# Designing a three-helix minibinder against a nucleotidyltransferase family protein

A single tryptophan marks the site this design aims for. It sits on a target helix among leucines, with acidic residues and a serine just before it and a methionine a little further on. A binder here meets greasy side chains and charged ones side by side, and has to satisfy both.

The target is a nucleotidyltransferase family protein from the Terrabacteria group, and the sequence shown may be one domain of it. Enzymes of this broad class transfer nucleotide groups onto other molecules.

Target sequence: MSGLPDLRSILDPIPWAVVGAMAARYYMPERATLDLDIAIHAGDGPEVRRRLREAGFQYEGELVIPGSSWISPEGVPLDVLELHDPWAEEALEAAQGNRDEAGFPILPMSYLILMKFEAGRLQSLADIARMLGQATPEQFQVVRDLFQRYRPADLGDLESLWLLGRMERMGPGEGTP

The tryptophan is Trp162. Near it lie Asp157, Glu159, Ser160, Leu161, Leu163, Leu164 and Met167. A second stretch, from Phe117 to Arg130, supplies Leu122, Leu125, Ala126 and Asp127.

The binder is a minibinder of 77 residues.

Starting sequence: MATIDEILDIVIRAYKLIVRYLSEDDFSEEILEGIKSARAVIEKLKEKPEDGDYDIDDLIEAMRLIMRILELAEKKR

Here is the predicted structure of the unmutated complex.
Amino acid sequence: MSGLPDLRSILDPIPWAVVGAMAARYYMPERATLDLDIAIHAGDGPEVRRRLREAGFQYEGELVIPGSSWISPEGVPLDVLELHDPWAEEALEAAQGNRDEAGFPILPMSYLILMKFEAGRLQSLADIARMLGQATPEQFQVVRDLFQRYRPADLGDLESLWLLGRMERMGPGEGTP
Amino acid sequence: MATIDEILDIVIRAYKLIVRYLSEDDFSEEILEGIKSARAVIEKLKEKPEDGDYDIDDLIEAMRLIMRILELAEKKR
């Protein structure tokens, strides 16, 4: 967190959320990363880009998915994902009540898992399994309900990743329930 | 809760998901060898005799190989 740009003062009250590796780190153990990824609703794209430019961010180009890449005045890379999904607005609103110690809104675990599953990359499956392995039954049920709504055909795959994540925790030293 | 047969089905499903999500960006000697090894153990498990003991060590090995593939993919990125 030290050395990160003050995105709250730049972006608030526009709904935004930390996503990617930093958000995954919030929900699971992993090594530190310097990558800063945030998400906004696609409709806020032009205003967010204007605010970043006015705050001294250097535009680096378009992402391969909807969004843009920037470098902060402090030299920190920032990717801004512009969400078009039907769940984007609800996810970003929920993130406003889900903040880390620095006050940064973090995408709720259920939507983060949905995003990572949609990304379709093998590394994302590892993140999903580990987040699910840390999840309570209630947290997993929230994820399952979200998949039932938006990706019902993928429920079986989600459950397989959940079991793999739990098995990793139950390996040689299965802990107390 | 889950029987050994149910756990095997879940492991097979997870293996198939990994193969479906494999892309050229994931190609490494270690990942591809891991996939071949996991497939071999899973096929061995599918051939278990109906009246014989289930080889739990092979099931555990299949799970460990699948998790190693995921770990390799995470570290590569």

Every structure and every outcome below is computed; nothing has been measured at the bench, so each effect is a model's expectation. For the starting sequence, the model does not settle on a way for the binder to sit on the target. Each mutant is compared with the parent sequence, meaning the best design so far.

## Along the binder's first helix

The first mutant carries three changes: Ile10 to Gln and Arg13 to Tyr, both in the binder's first helix, and Lys75 to Asp in its third. It ranks worse than the parent sequence, so none of the three is kept. Ile10 gives up an apolar side chain for a polar one, Arg13 swaps a charge for an aromatic ring, and Lys75 reverses its charge. Neither the parent nor the mutant has a dependable placement on the target, so there are no contacts to explain the result or to divide the blame.

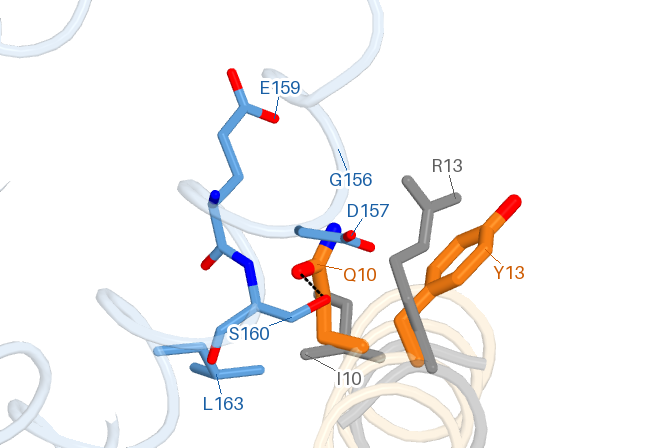
The binder changes Ile10 to Gln and Arg13 to Tyr near target residues Gly156, Asp157, Glu159, Ser160 and Leu163, with old side chains in gray, new ones in orange and the target in blue. Each close-up shows one of several predicted models, with close polar atoms joined by dashes; some don't hold up in repeat predictions, and the text doesn't count them.

The next mutant changes Ile10 to Asp and Arg20 to Trp in the first helix, and Arg77 to Leu at the tail end of the chain. It also comes out behind in the prediction, and the parent sequence stays as it was. Position 10 gains a negative charge, while positions 20 and 77 each lose a positive one. Again the modelled placement is too uncertain to say which change matters.

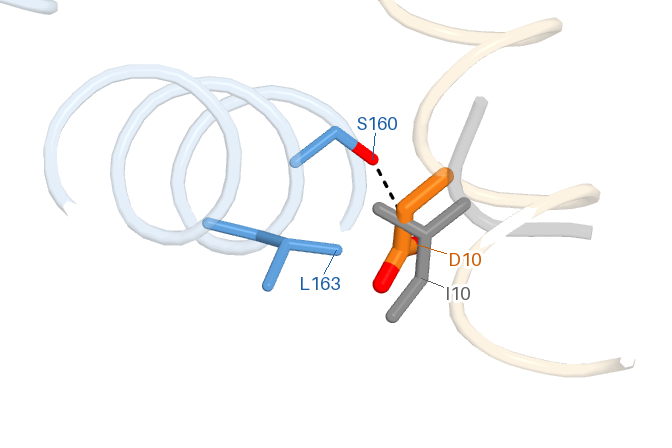
The binder change Ile10 to Asp near target residues Ser160 and Leu163.

Another mutant pairs Ile18 to Met with Arg20 to Asn, both in the first helix. It is expected to hurt, and both changes are dropped. The first is mild, one apolar side chain for another; the second removes a positive charge. With no trustworthy contacts on either side of the comparison, the cause stays open.

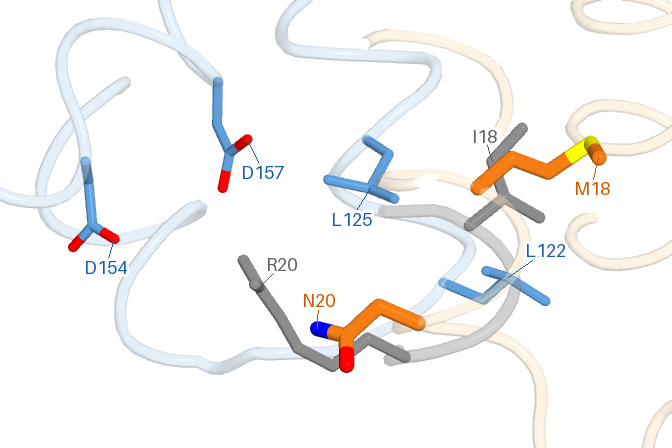
The binder changes Ile18 to Met and Arg20 to Asn near target residues Leu122, Leu125, Asp154 and Asp157.

## The end of that helix, by Phe117 and Leu122

Now a single change, Tyr21 to Arg, near the end of the first helix. This mutant ranks better and becomes the new parent sequence. The model had no settled position for Tyr21, but it gives Arg21 a clear one: the side chain hydrogen-bonds to the backbone of the target's Phe117 and lies against Gly120, Leu122 and Leu125. A plausible reason is that arginine is both long and polar, so it can cover the leucines and still make a hydrogen bond.

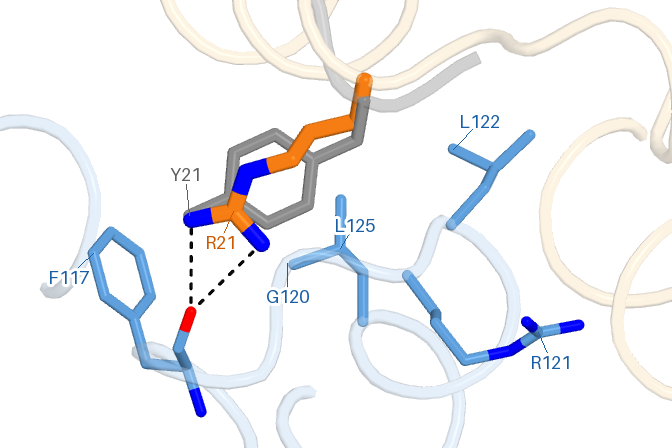
The binder change Tyr21 to Arg near target residues Phe117, Gly120, Arg121, Leu122 and Leu125.

One position along, where the helix gives way to a loop, Leu22 is changed to Phe. The prediction puts this mutant behind, and Leu22 stays. In the parent sequence Leu22 only grazes the target's Leu122, and with Phe22 the model no longer finds a reliable placement. The bulkier aromatic ring may fit poorly here, though so light a contact explains little.

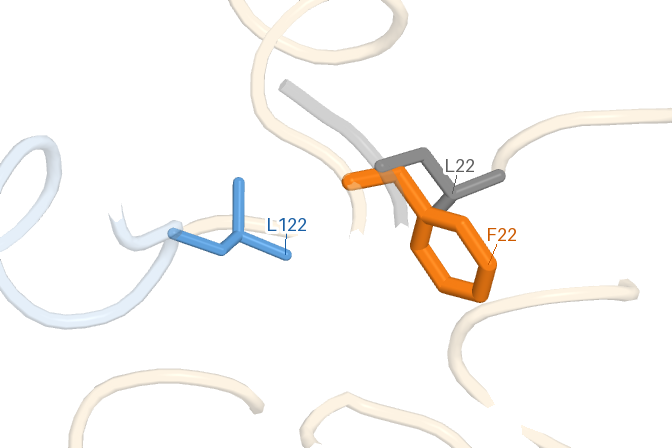
The binder change Leu22 to Phe near target residue Leu122.

Position 21 comes up again, this time as Arg21 to Gln. The mutant ranks far worse, and the arginine is retained. The hydrogen bond to the Phe117 backbone and the contacts with Gly120, Leu122 and Leu125 all disappear along with the settled placement. Glutamine is polar too, but it is shorter and uncharged, which suggests that polarity alone is not enough at this spot.

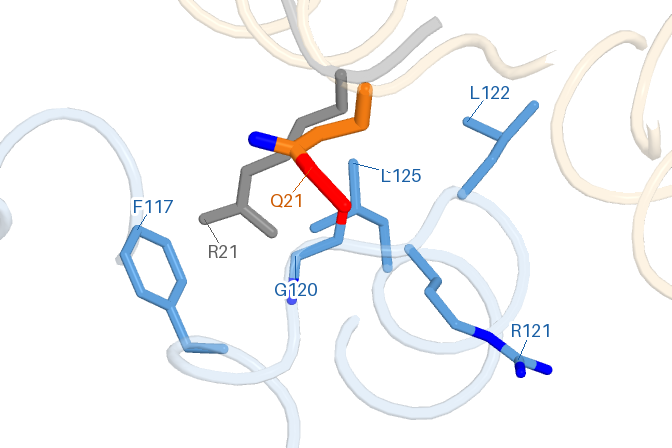
The binder change Arg21 to Gln near target residues Phe117, Gly120, Arg121, Leu122 and Leu125.

## The first helix against Ser160 and Leu164

The next mutant makes three changes in the first helix: Ile7 to Val, Arg13 to Pro and Ala14 to Lys. It is predicted to weaken binding by a wide margin, and the parent sequence is unchanged. In that parent, Ile7 brushes Leu163, Arg13 rests against Gly156, Asp157 and Ser160, and Ala14 sits on Leu164. None of these contacts survives with any certainty. Proline tends to disrupt a helix, and lysine would bring a charge up to a leucine, so either could be responsible; the mutant cannot separate them.

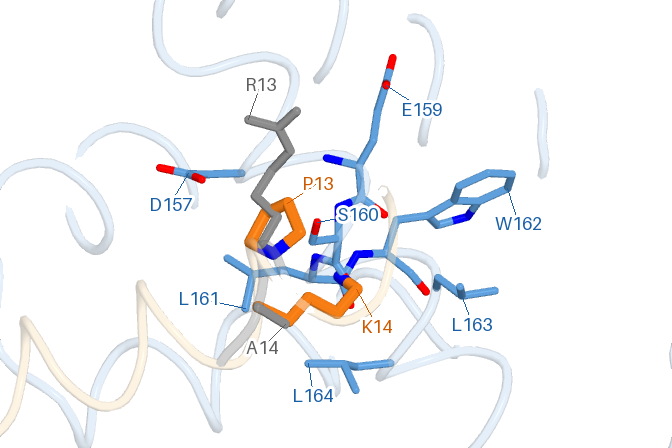
The binder changes Arg13 to Pro and Ala14 to Lys, laid onto the earlier design's pose, near target residues Asp157, Glu159, Ser160, Leu161, Trp162, Leu163 and Leu164.

## The third helix

Across the interface, in the binder's third helix, Leu70 is changed to Tyr. This mutant ranks far worse, and Leu70 remains. The leucine nestles against the target's Leu122, Leu125 and Ala126, an entirely apolar patch. Tyrosine is larger and carries a polar hydroxyl, and one or both probably suit this patch badly: the predicted placement is lost.

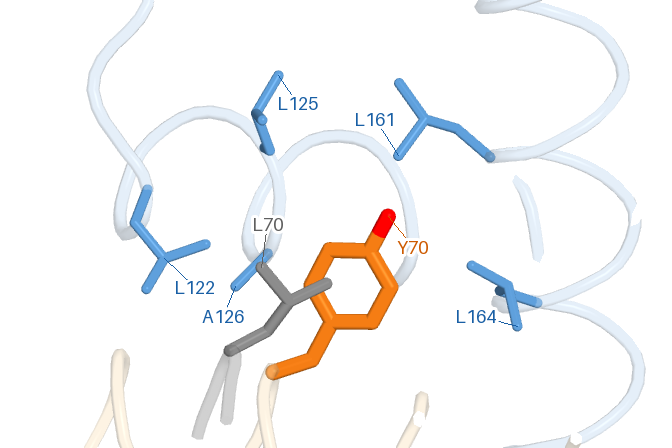
The binder change Leu70 to Tyr near target residues Leu122, Leu125, Ala126, Leu161 and Leu164.

A triple mutant follows, with Asp26 to Ser in the loop after the first helix, and Ile60 to Met and Ile66 to Met in the third. It comes out level with the parent sequence, so the changes are not carried forward. Ser26 touches Leu122 just as Asp26 did, and Met66 keeps the contact with Leu164. Met60 does reach Met167, where Ile60 had no lasting contact, and the binder's Met63 picks up Leu164. Against that, the binder's Arg77 now lies near the target's Arg31, a pairing of like charges. The gains and the drawback may roughly offset each other.

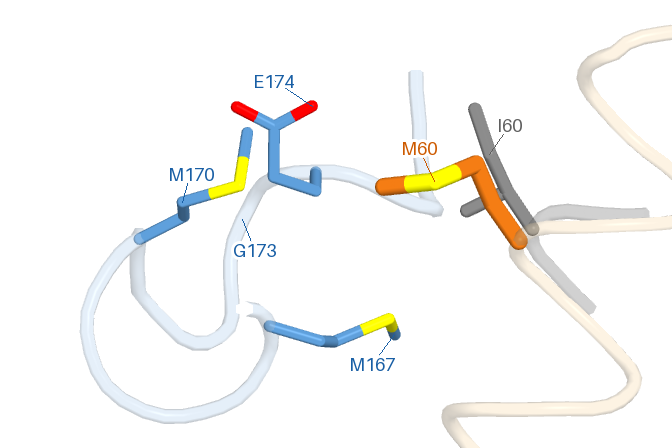
The binder change Ile60 to Met near target residues Met167, Met170, Gly173 and Glu174.

Position 60 changes once more, to Tyr, together with Glu74 to Lys near the end of the same helix. The pair is expected to help, and both changes join the parent sequence. Tyr60 lies against the target's Met167 and Pro172. Glu74 had formed a salt bridge with Arg130 while sitting close to Asp127, which shares its negative charge. Lys74 turns this around: it forms salt bridges with Glu30 and Asp127, still touches Ala126, and is now the like-charged neighbor of Arg130. Met63 also gains Leu164. Two attractive pairings in place of one may favor the lysine, but the mutant does not show how much each change contributes.

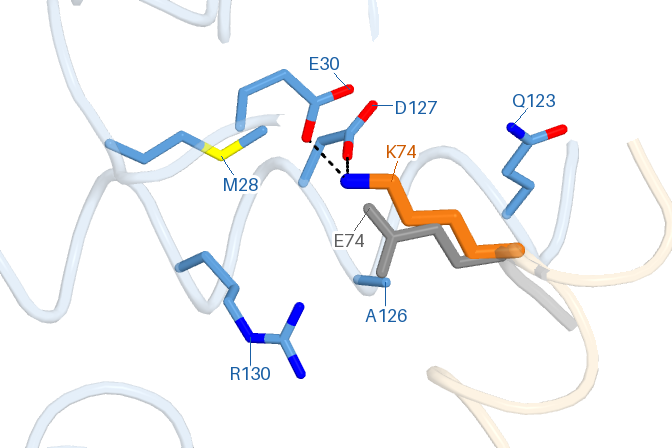
The binder change Glu74 to Lys near target residues Met28, Glu30, Gln123, Ala126, Asp127 and Arg130.

Nearby, Glu71 is changed to Gln. The prediction hardly moves, and the parent sequence keeps its glutamate. Glu71 forms a salt bridge with the target's Arg130 but lies close to Glu168, which repels it. Gln71 loses both the attraction and the repulsion and hydrogen-bonds to Glu168 instead, a trade that plausibly comes out even. Elsewhere, the binder's Arg77 gains a contact with Gln123 while Arg21 loses the one with Leu122.

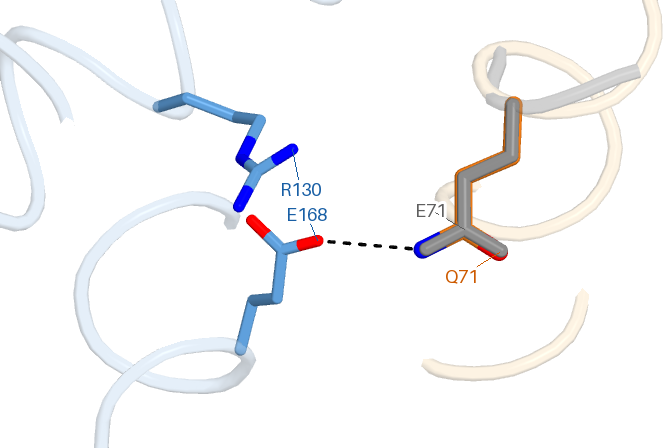
The binder change Glu71 to Gln near target residues Arg130 and Glu168.

## Both helices, from Gly156 to the target's tail

Back in the first helix, Arg13 is changed to Asn. The mutant ranks far better, and Asn13 enters the parent sequence. Arg13 merely rested against Gly156 and Asp157. The side chain of Asn13 hydrogen-bonds to the backbone of Gly156, and the residue also hydrogen-bonds to Asp157 and Ser160. A short, polar, uncharged side chain seems to suit this polar corner better than a long charged one. Arg77 also gains a contact with Gln123, but this is a single change, so the predicted gain belongs to position 13.

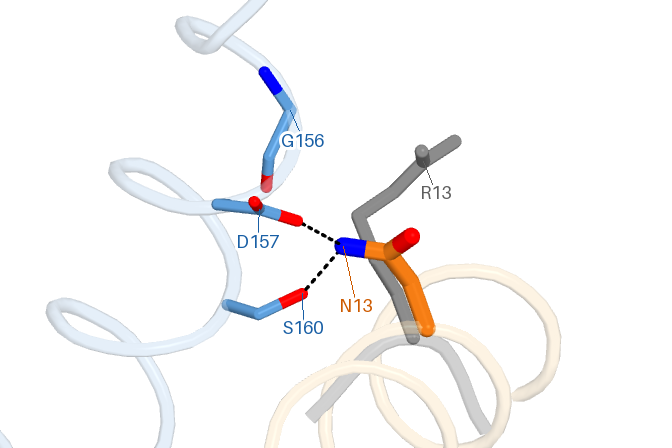
The binder change Arg13 to Asn near target residues Gly156, Asp157 and Ser160.

In the third helix, Ile56 is changed to Gln. The result is about the same, and Ile56 stays. Neither side chain holds on to any part of the target, which fits the flat outcome. The binder's Tyr60 does pick up contacts with Gly171 and Pro172, with no visible benefit in the ranking.

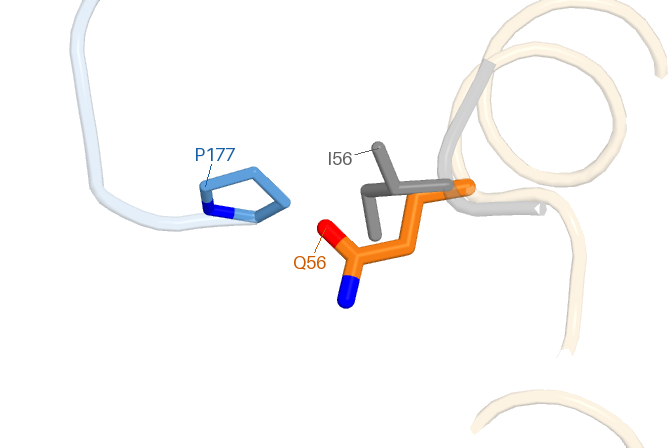
The binder change Ile56 to Gln near target residue Pro177.

A very small edit comes next: Ala14 to Gly, in the first helix. It ranks far worse, and the alanine is kept. The backbone of Ala14 hydrogen-bonds to the target's Ser160, and its methyl group sits on Leu164; Gly14 holds neither contact. Glycine has no side chain to offer the leucine and makes a helix more flexible, so both effects may contribute.

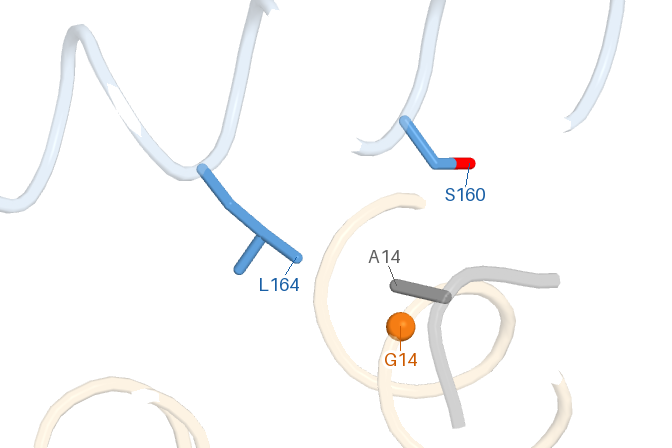
The binder change Ala14 to Gly near target residues Ser160 and Leu164.

Another mutant combines Ala2 to Leu near the start of the chain, Ile10 to Leu in the first helix and Glu71 to Gln in the third. It is predicted to strengthen binding, and all three changes are adopted. Leu10 keeps the backbone hydrogen bond to Ser160 and the contacts with Ser160 and Leu163, and adds one with Glu159. Leu2 just reaches Trp162, which Ala2 did not. Gln71 only skims Arg130 and Glu168. Since Glu71 to Gln made little difference alone in an earlier parent, the leucines are the likelier source of the gain, but nothing here separates them.

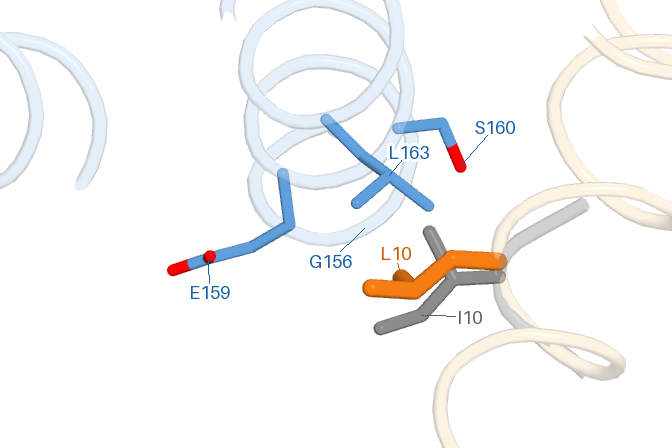
The binder change Ile10 to Leu near target residues Gly156, Glu159, Ser160 and Leu163.

That mutant is the best design overall. It ranks far better than the starting sequence, and the model now places it on the target with confidence. It differs from the start at seven positions: Leu2, Leu10, Asn13, Arg21, Tyr60, Gln71 and Lys74.

Final sequence: MLTIDEILDLVINAYKLIVRRLSEDDFSEEILEGIKSARAVIEKLKEKPEDGDYDIDDLYEAMRLIMRILQLAKKKR

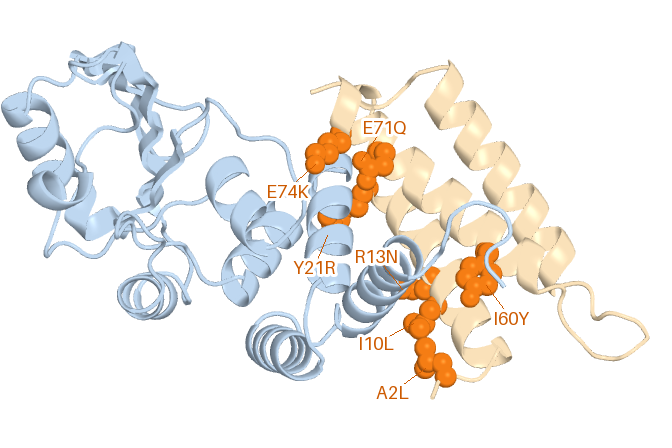
The whole final complex, with the target in pale blue, the binder in pale orange and the side chains that differ from the start as orange spheres.

## What this target wants from a binder

The predictions favor a binder whose first and third helices share a greasy core. On the target, that core is Leu122, Leu125, Ala126, Leu161, Leu163, Leu164 and Met167. On the binder, Leu10, Ala14, Leu17, Ile18, Met63, Ile66 and Leu70 cover it. Size matters as well as greasiness: position 14 favors alanine over glycine, and position 70 favors leucine over tyrosine. At position 10, leucine is part of the best design, while glutamine and aspartate appeared only in mutants that ranked worse, always alongside other changes.

Around that core, the predictions favor polar side chains matched to their neighbors. Arg21 is the clearest case, reaching the Phe117 backbone where glutamine fails. Asn13 suits the corner formed by Gly156, Asp157 and Ser160 better than arginine does. Arg20 forms a salt bridge with Asp157 in the final model, and both mutants that replaced it ranked worse, though never through that change alone. Lys74 pairs with Glu30 and Asp127, but it arrived together with Tyr60, so its own share is unknown.

Some positions look forgiving. Changing residue 56 or, in an earlier parent, residue 71 made little predicted difference, so they are reasonable places to adjust other properties.

The things to avoid are a glycine at position 14, a tyrosine against the Leu122 patch and the loss of Arg21. Proline at 13 and lysine at 14 are also poor bets, although they were only modelled together. Trp162 remains barely used, touched lightly by Leu2 alone, and whether a fuller contact there would help is an open question.